The starting design was a nanobody with no reliably predicted placement on its target, a putative FlgJ-related protein from Fluviicoccus.

Target sequence: MICDWPMRPNNSSLATSKPRLLPRLLAVGLSLIAAAAQARPAPPPWAAMGARLQTLNREILADRQRVDAIARQYLSSDDISEDDFNWLKLNAEKYGLEPRQRGDRNFFNALLSRMDVVPPSLALAQGWLEYGWRKPKPTRFPPACAPRCMAGNRTLAPEDMHAWVLTINTEPAGANFRTVRAQLRQQKRPLSGRTLAPALEPLTSEHGRYTARLTTVIRQFKMDRWDP

Starting design: DVQLVESGGGVVQPGGSLRLSCVASGYALSEANVGWYRQAPGKEREKVAHITRSNFQSYADSAKGRFTISRDESKNTVYLQMNSLRPEDTAAYYCRAINLDDAFLYWGQGTLVTVSS

Computed backbone of the complex, before any changes:
Amino acid sequence: MICDWPMRPNNSSLATSKPRLLPRLLAVGLSLIAAAAQARPAPPPWAAMGARLQTLNREILADRQRVDAIARQYLSSDDISEDDFNWLKLNAEKYGLEPRQRGDRNFFNALLSRMDVVPPSLALAQGWLEYGWRKPKPTRFPPACAPRCMAGNRTLAPEDMHAWVLTINTEPAGANFRTVRAQLRQQKRPLSGRTLAPALEPLTSEHGRYTARLTTVIRQFKMDRWDP
Amino acid sequence: DVQLVESGGGVVQPGGSLRLSCVASGYALSEANVGWYRQAPGKEREKVAHITRSNFQSYADSAKGRFTISRDESKNTVYLQMNSLRPEDTAAYYCRAINLDDAFLYWGQGTLVTVSS
Repeated sequence: MICDWPMRPNNSSLATSKPRLLPRLLAVGLSLIAAAAQARPAPPPWAAMGARLQTLNREILADRQRVDAIARQYLSSDDISEDDFNWLKLNAEKYGLEPRQRGDRNFFNALLSRMDVVPPSLALAQGWLEYGWRKPKPTRFPPACAPRCMAGNRTLAPEDMHAWVLTINTEPAGANFRTVRAQLRQQKRPLSGRTLAPALEPLTSEHGRYTARLTTVIRQFKMDRWDP
Repeated sequence: DVQLVESGGGVVQPGGSLRLSCVASGYALSEANVGWYRQAPGKEREKVAHITRSNFQSYADSAKGRFTISRDESKNTVYLQMNSLRPEDTAAYYCRAINLDDAFLYWGQGTLVTVSS
């Protein structure tokens, strides 16, 4: 099931071509036929987006490591460079942290609760539900919330995966997702899309049906292979 | 607008004393971690002492036993009492206040300390 996509064009015609050429071309054709007979299955239509989301998540994880290093140095010795301070300030603004949190430890914990990965399988499954990945380029990357919770015509561009991830990491309706994700980290459990999908429910309008459909799609297409 | 203004620097003989002051306006220093730093000619800036907003004090090895950091909340001021001064204490001294929860980091302009015969 997973190896065959219902809407993918079939390119196997080259692999099954009969030799129709002169004998000398048949020798070259045998080389081409042998290569075609070993042709790999085409990647799923979401593979490129999955890889891009993995790259984004690696960048977020690197930023988390920098936050951890700064926190260790600052909390033990009150030592922070102006570059690190400015970088923290920029990221606090990016992740929508409000001033007035108590204690420096609370600042780092608050930032790390938002500066974290979103399993790629969640975005890939949403793309399936909204667009079916039947076309090579979806015109819009669907928002994190179901259509009924969107205000007006606000939509994310298909190429704007950074905004999609940031929406989950900053919106008030994403707070449950971020809490469950932090709990999984504390428990040293995997950050999988199937595990986290139910926590997206406050971002949807379908009373859990949408997140159940995400889980089903992730499992059906083994989209969790893109997850950490 | 937040400002930190250092004062109390000057020229003293070895073995002498100076008291540096860091006065803040626009922010309560009781809400910040406050440090004294110094930069000698040709050297990098180094921390000398700091006081946390919970009043925990810490000193560099070069300052222990000679310098004392303190806070006067009624004057919004942090002091560095420097005793038994040595020629190697000659530097520009800077006050820094920081509170990451408020996205707050400010330096003063510095005050010169010269220890020479």

All structures and changes in binding described here were predicted, and none was measured. Residues are numbered sequentially along each chain, not by an antibody scheme. Each variant was made from the parent sequence, meaning the best design at that point.

The first variant, A103→I/L105→I, placed two branched hydrophobic side chains in CDR3, where neither original residue had an assignable partner. It scored about level with the parent sequence and was not kept. The complex remained uncertain, leaving no contacts to interpret.

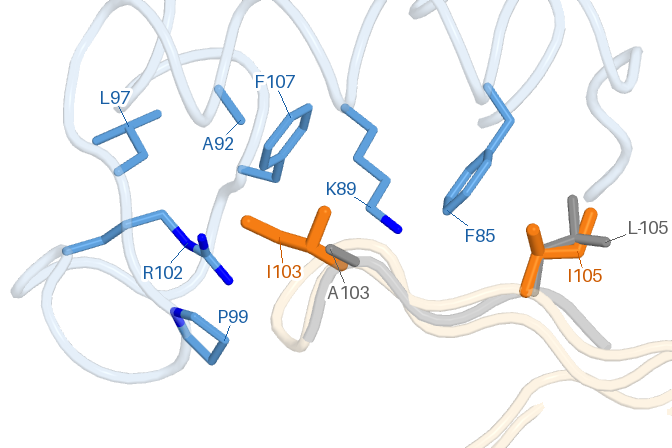
A103→I/L105→I near target F85, K89, A92 and F107, with old side chains in gray, new ones in orange and target residues in blue. Throughout, dashed lines are the polar contacts of just the one model drawn; the text counts only contacts that most of the models share.

N99→K/A103→D/L105→H made CDR3 more polar, again at positions without established contacts. This variant scored below the parent sequence. It found no dependable placement either, so the structure offered no explanation.

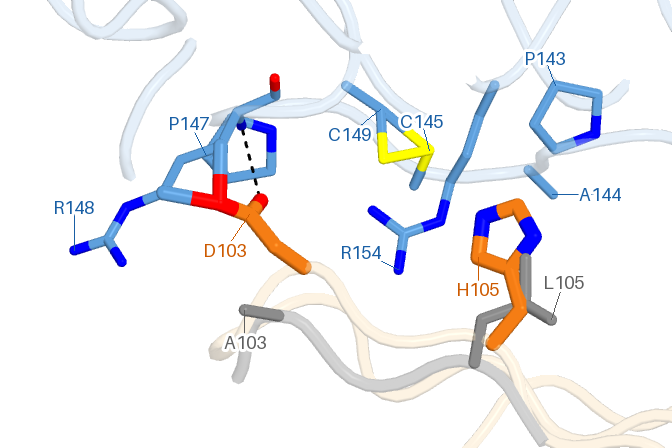
L105→H and A103→D near target P143, P147, R148 and R154, with the old binder laid onto the new pose.

N33→E/R53→Y/F104→L changed one residue in each CDR, none with a known partner. The combination was expected to hurt binding, and the starting design was retained. With the position still unresolved, the loss could not be traced to a contact.

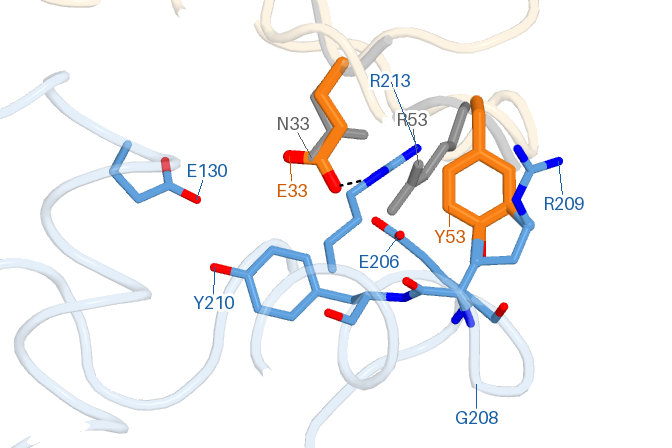
R53→Y and N33→E near target E130, E206, R209 and Y210, with the old binder laid onto the new pose.

T52→S/D101→N removed a methyl group in CDR2 and a negative charge in CDR3, both at sites with no defined contacts. The variant scored above the starting design and became the parent sequence.

The nanobody now had a credible position. Its N101 hydrogen-bonded to the backbone of target Q101 and G103 and lay against target Q101 and F107, while S52 only grazed target D78. Binder L100 sat in a largely aromatic patch, and R53 formed a salt bridge with target D104. The contacts suggested that N101 mattered more than S52, but the two mutations were not separated.

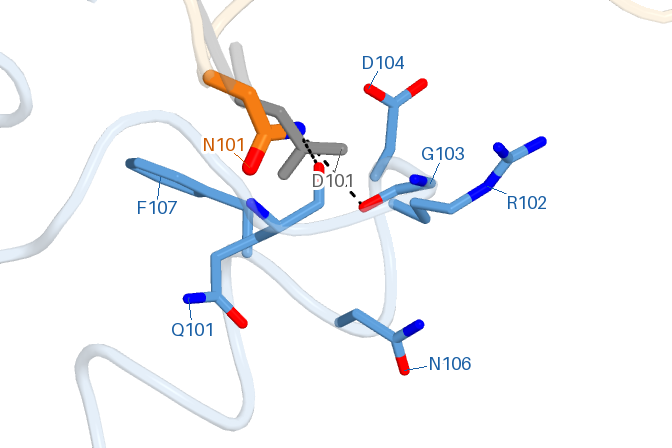
D101→N beside target Q101, G103, D104 and F107.

R53→Q/N101→H/F104→M replaced that salt-bridging arginine, the asparagine bonded to the target backbone, and a phenylalanine that only brushed target F85. It scored below the parent sequence. Q53 had no lasting partner, H101 lay against target G103 and D104 and hydrogen-bonded to the latter, and M104 stayed peripheral. A new salt bridge from binder K47 to target D79 apparently did not make up for the lost interactions, which included binder I98 packing against target Y74.

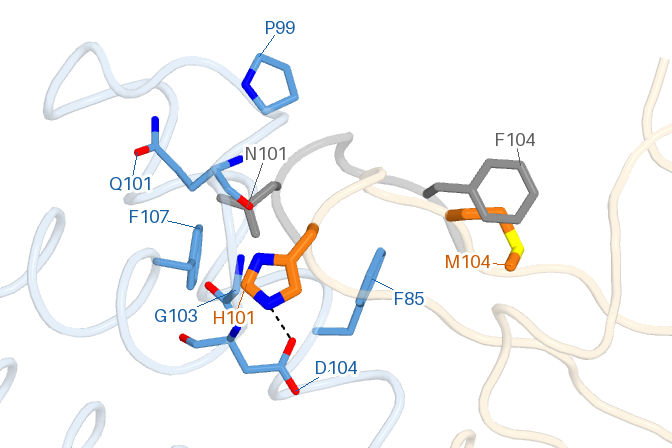
N101→H and F104→M with target F85, G103, D104 and F107.

In R96→H/L100→A, the original arginine hydrogen-bonded to the backbone of target I80, and the leucine nestled among target Y74, F85, L88, F107 and F108. The pair was expected to hurt binding greatly, and the nanobody could no longer be placed reliably. Alanine was probably too small to fill the hydrophobic pocket, though losing the arginine may also have mattered.

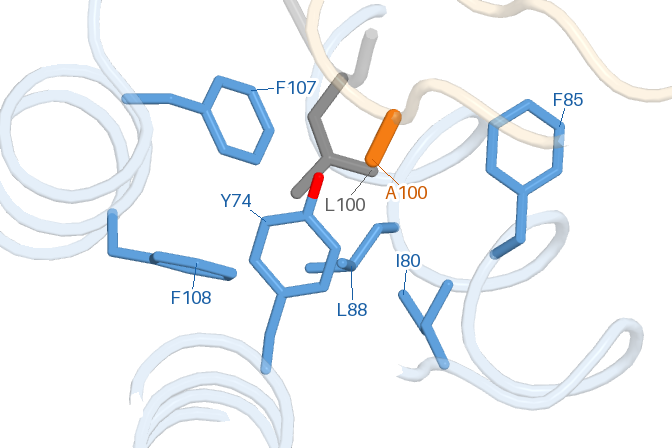
L100→A among target Y74, I80, F85, L88, F107 and F108.

S52→Q/I98→R/N101→K altered a slight contact with target D78, packing against target Y74 and F85, and the bonds to the backbone of target Q101 and G103, respectively. The variant scored far below the parent sequence and had no trustworthy placement. Two long, positively charged side chains plausibly suited neither the aromatic surface nor the close approach to the target loop.

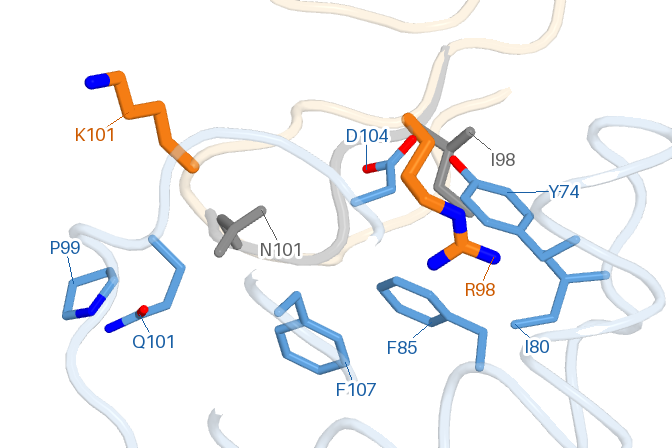
N101→K and I98→R near target Y74, F85, Q101 and F107, with the variant laid onto the earlier design's pose.

N33→I/L105→R exchanged a CDR1 residue that hydrogen-bonded to target Y74 and D104 and a CDR3 residue resting on target F85. This was expected to hurt, and the binding position became uncertain. Either mutation could have been responsible, since isoleucine cannot make side-chain hydrogen bonds and arginine brought charge to a nonpolar contact.

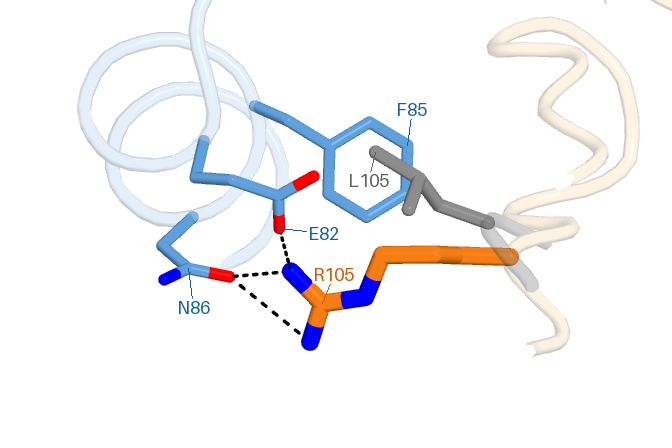
L105→R beside target E82, F85 and N86.

L100→I/A103→L reshaped the residue in the aromatic pocket and enlarged an alanine that touched target K89. The variant scored far above the parent sequence, and both mutations were carried forward.

I100 kept the leucine's partners, added target I80 and made a hydrogen bond from its own backbone to target Y74. L103 reached target A92 and F107. Elsewhere, binder K47 gained a salt bridge to target D79, while R53 lost its bridge to target D104. Fuller coverage of the hydrophobic surface was the likely benefit, although neither mutation was tested alone.

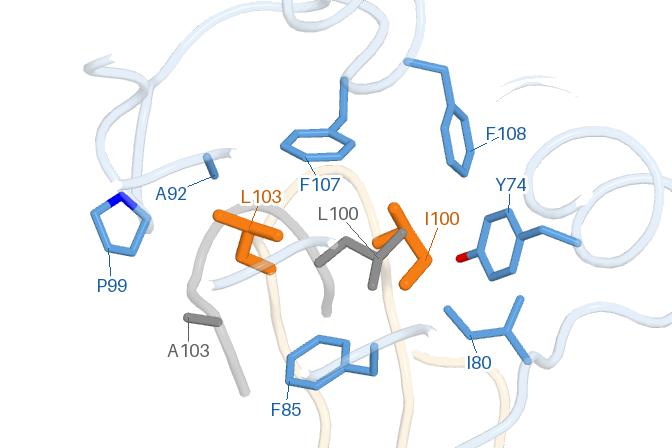
L100→I/A103→L against target Y74, I80, F85, A92 and F107.

I98→L/N101→D/D102→P came next. In the parent sequence, I98 lay against target Y74 and D79, N101 now bonded to the backbone of target F107, and D102 skimmed target P99. Predicted binding was essentially unchanged, and the variant was not adopted. L98, D101 and P102 touched target Y74, F107 and R100, respectively. Gains such as a salt bridge from binder E31 to target R102 may have balanced the hydrogen bonds lost by binder N33, R96 and I100.

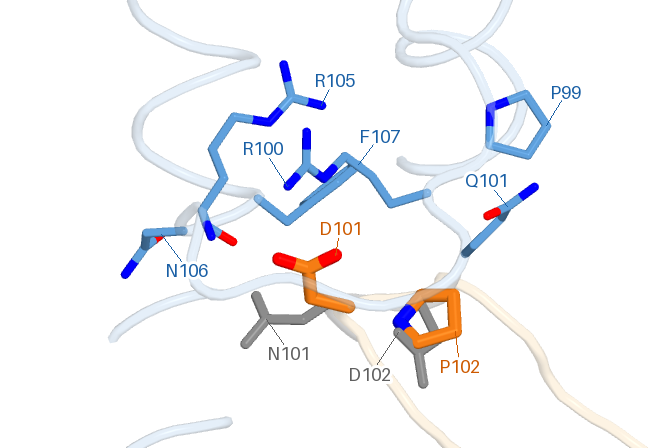
N101→D and D102→P near target P99, R100 and F107.

R96→G/F104→R removed a side chain that paired with target D79 and bonded to the backbone of target I80, and replaced the phenylalanine at the edge of target F85. It scored far below the parent sequence, with no dependable complex. Both variants lacking R96 had now lost their placement, which suggested an anchoring role, though each carried a second mutation.

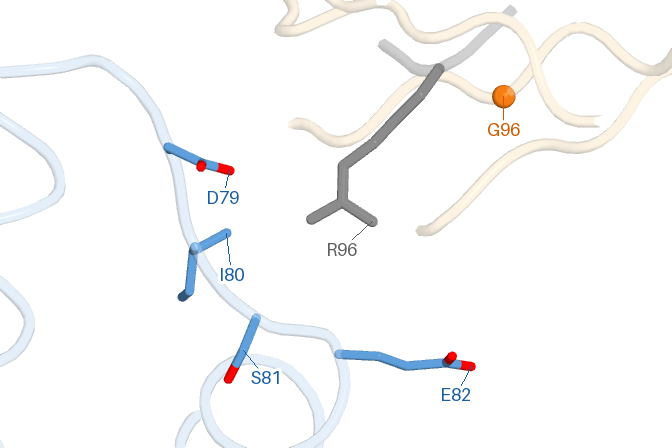
R96→G beside target D79, I80, S81 and E82.

N33→K/I100→V/L105→W changed the asparagine now bonded to the backbone of target D78, the isoleucine in the pocket, and the leucine on target F85. The set was expected to hurt. K33 bonded to the backbone of target S77 and W105 spread over target I80, S81, E82 and F85, but V100 no longer reached target F85 or L88. An underfilled pocket was one plausible cause, along with hydrogen bonds lost by binder Y37, R96 and W107.

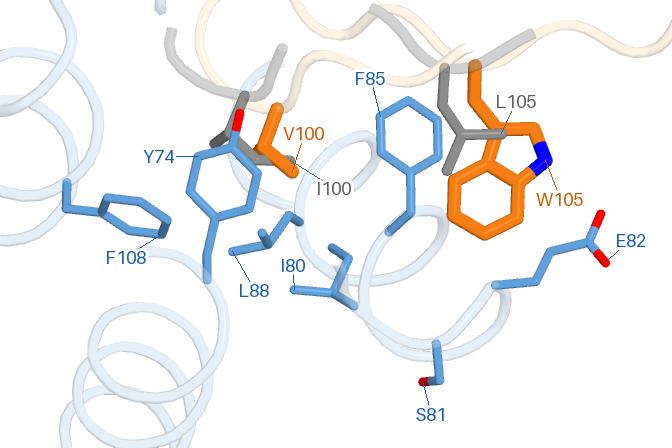
I100→V and L105→W with target Y74, I80, E82, F85 and L88.

I100→Y/N101→S/F104→N involved the pocket residue again, together with the bond to the backbone of target F107 and the faint contact with target F85. This variant scored far below the parent sequence and could not be positioned with confidence. Tyrosine may have been too bulky or polar for a site that accepted leucine and isoleucine.

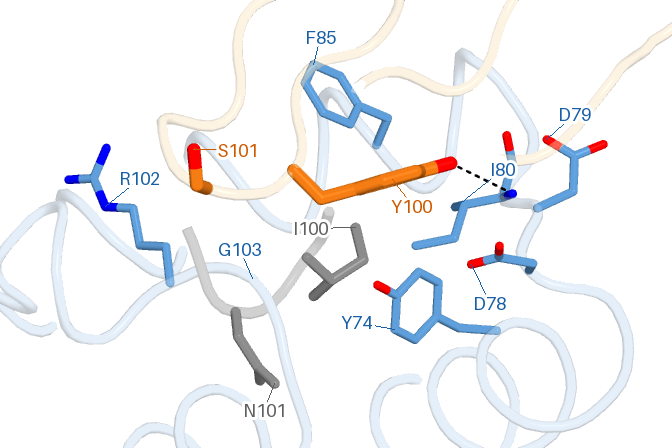
I100→Y and N101→S with target Y74, D78, I80, F85 and G103.

R53→K/N101→D swapped an arginine that now lacked a stable partner and the asparagine bonded to the backbone of target F107. It scored on a par with the parent sequence, which was retained. K53 was also unengaged and D101 kept a bond to the same backbone, consistent with the neutral result.

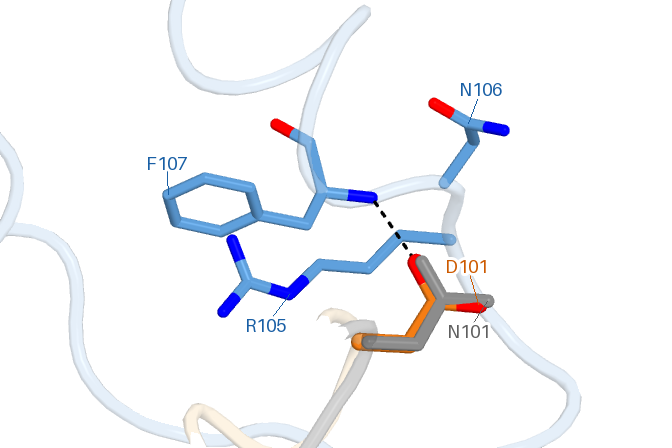
N101→D beside target R105, N106 and F107.

S52→G/N99→T/L103→S changed two residues in marginal contact with target D78 and Y74, plus the leucine covering target A92 and F107. It was expected to hurt considerably. G52 and T99 stayed marginal, S103 touched only target K89, and binder I100 lost contact with target F108. The loss of hydrophobic packing seemed the likeliest cause, and the return of the salt bridge from binder R53 to target D104 did not compensate.

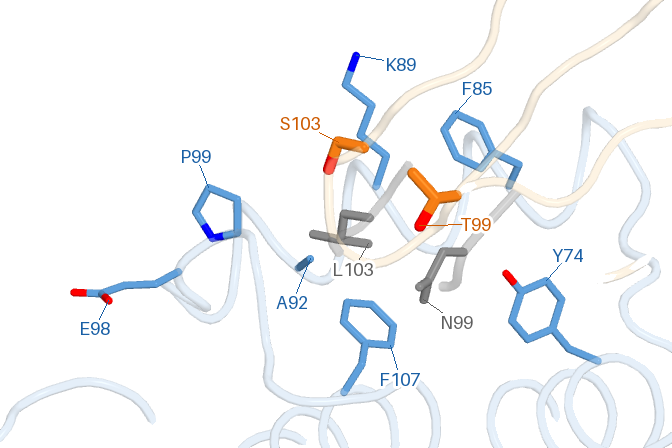
L103→S and N99→T with target Y74, F85, K89, A92 and F107.

N101→S/L103→Y replaced the asparagine bonded to the backbone of target F107 and the leucine against target A92 and F107. The variant scored far below the parent sequence. Y103 nevertheless touched target K89, A92, P99 and F107 and bonded to the backbone of target L97, while S101 made a backbone-to-backbone bond with target R100. Binder I100, however, lost its bond to target Y74 and its packing against target F108. The larger ring may have gained its contacts by shifting CDR3 in the pocket.

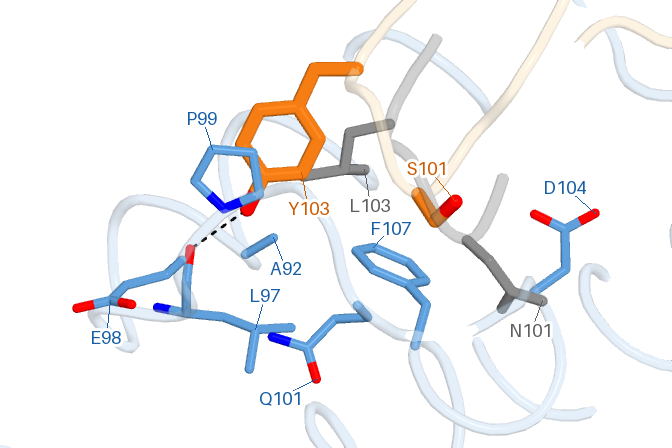
L103→Y and N101→S near target A92, L97, P99, Q101 and F107.

R53→K/N101→D/D102→P changed the unengaged arginine, the asparagine bonded to the backbone of target F107, and the aspartate that grazed target P99. It scored above the parent sequence and replaced it.

K53 formed a salt bridge with target D104, and P102 rested on target R100. D101 hydrogen-bonded to the backbone of target Q101, R102 and G103, and through its own backbone to target D104. Some hydrogen bonds from binder N33, R96 and I100 were lost. Since R53→K/N101→D had been neutral, proline made the difference in this background, perhaps by stiffening CDR3 so that the aspartate faced the backbone amides of the target loop. The benefit depended on context, as D101 and P102 had brought no gain alongside L98 and R53.

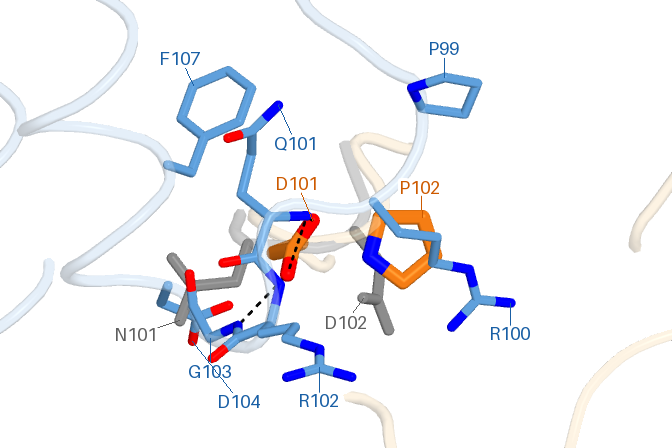
N101→D and D102→P against target R100, Q101, R102, G103 and D104.

This variant was the best overall. It carried T52→S/R53→K/L100→I/D102→P/A103→L, with position 101 back at its original aspartate, and it scored far above the starting design with a confidently predicted interface.

Final design: DVQLVESGGGVVQPGGSLRLSCVASGYALSEANVGWYRQAPGKEREKVAHISKSNFQSYADSAKGRFTISRDESKNTVYLQMNSLRPEDTAAYYCRAINIDPLFLYWGQGTLVTVSS

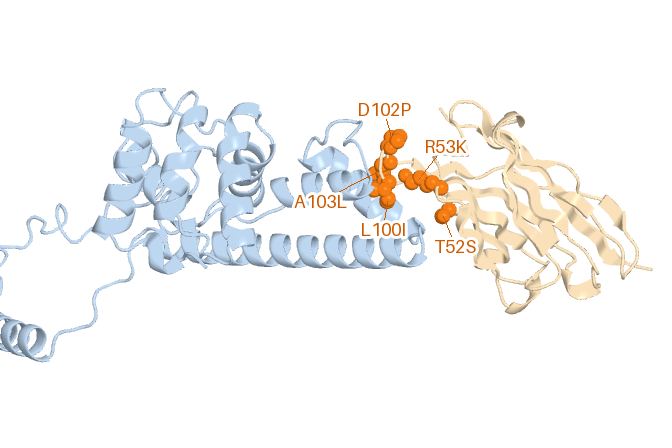
The final complex, with the target in pale blue, the binder in pale orange and side chains that differ from the start as orange spheres.

The predictions favored a binder that covered the hydrophobic helical surface of target Y74, F85, L88, F107 and F108 with medium-sized aliphatic side chains from CDR3. Isoleucine at 100 and leucine at 103 formed the center, flanked by I98 and L105. Beside them, a short polar residue at 101 engaged the target backbone, best as aspartate followed by proline, with K53 paired to target D104. The acidic rim was met by basic and hydrogen-bonding residues: binder R96, K47 and Y37 at target D79, N33 and H50 around target D78, and W107 at target E82.

The predictions disfavored variants with a smaller or aromatic residue at binder positions 100 or 103, a positive charge at 98, 101 or 105, or a replacement for R96 or N33. Replacements for F104 also appeared only in losing variants, despite its slight contact. Each of these came with other mutations, so individual blame remained an inference. Overall, a close fit in the hydrophobic patch appeared to matter more for predicted binding than added contacts around it.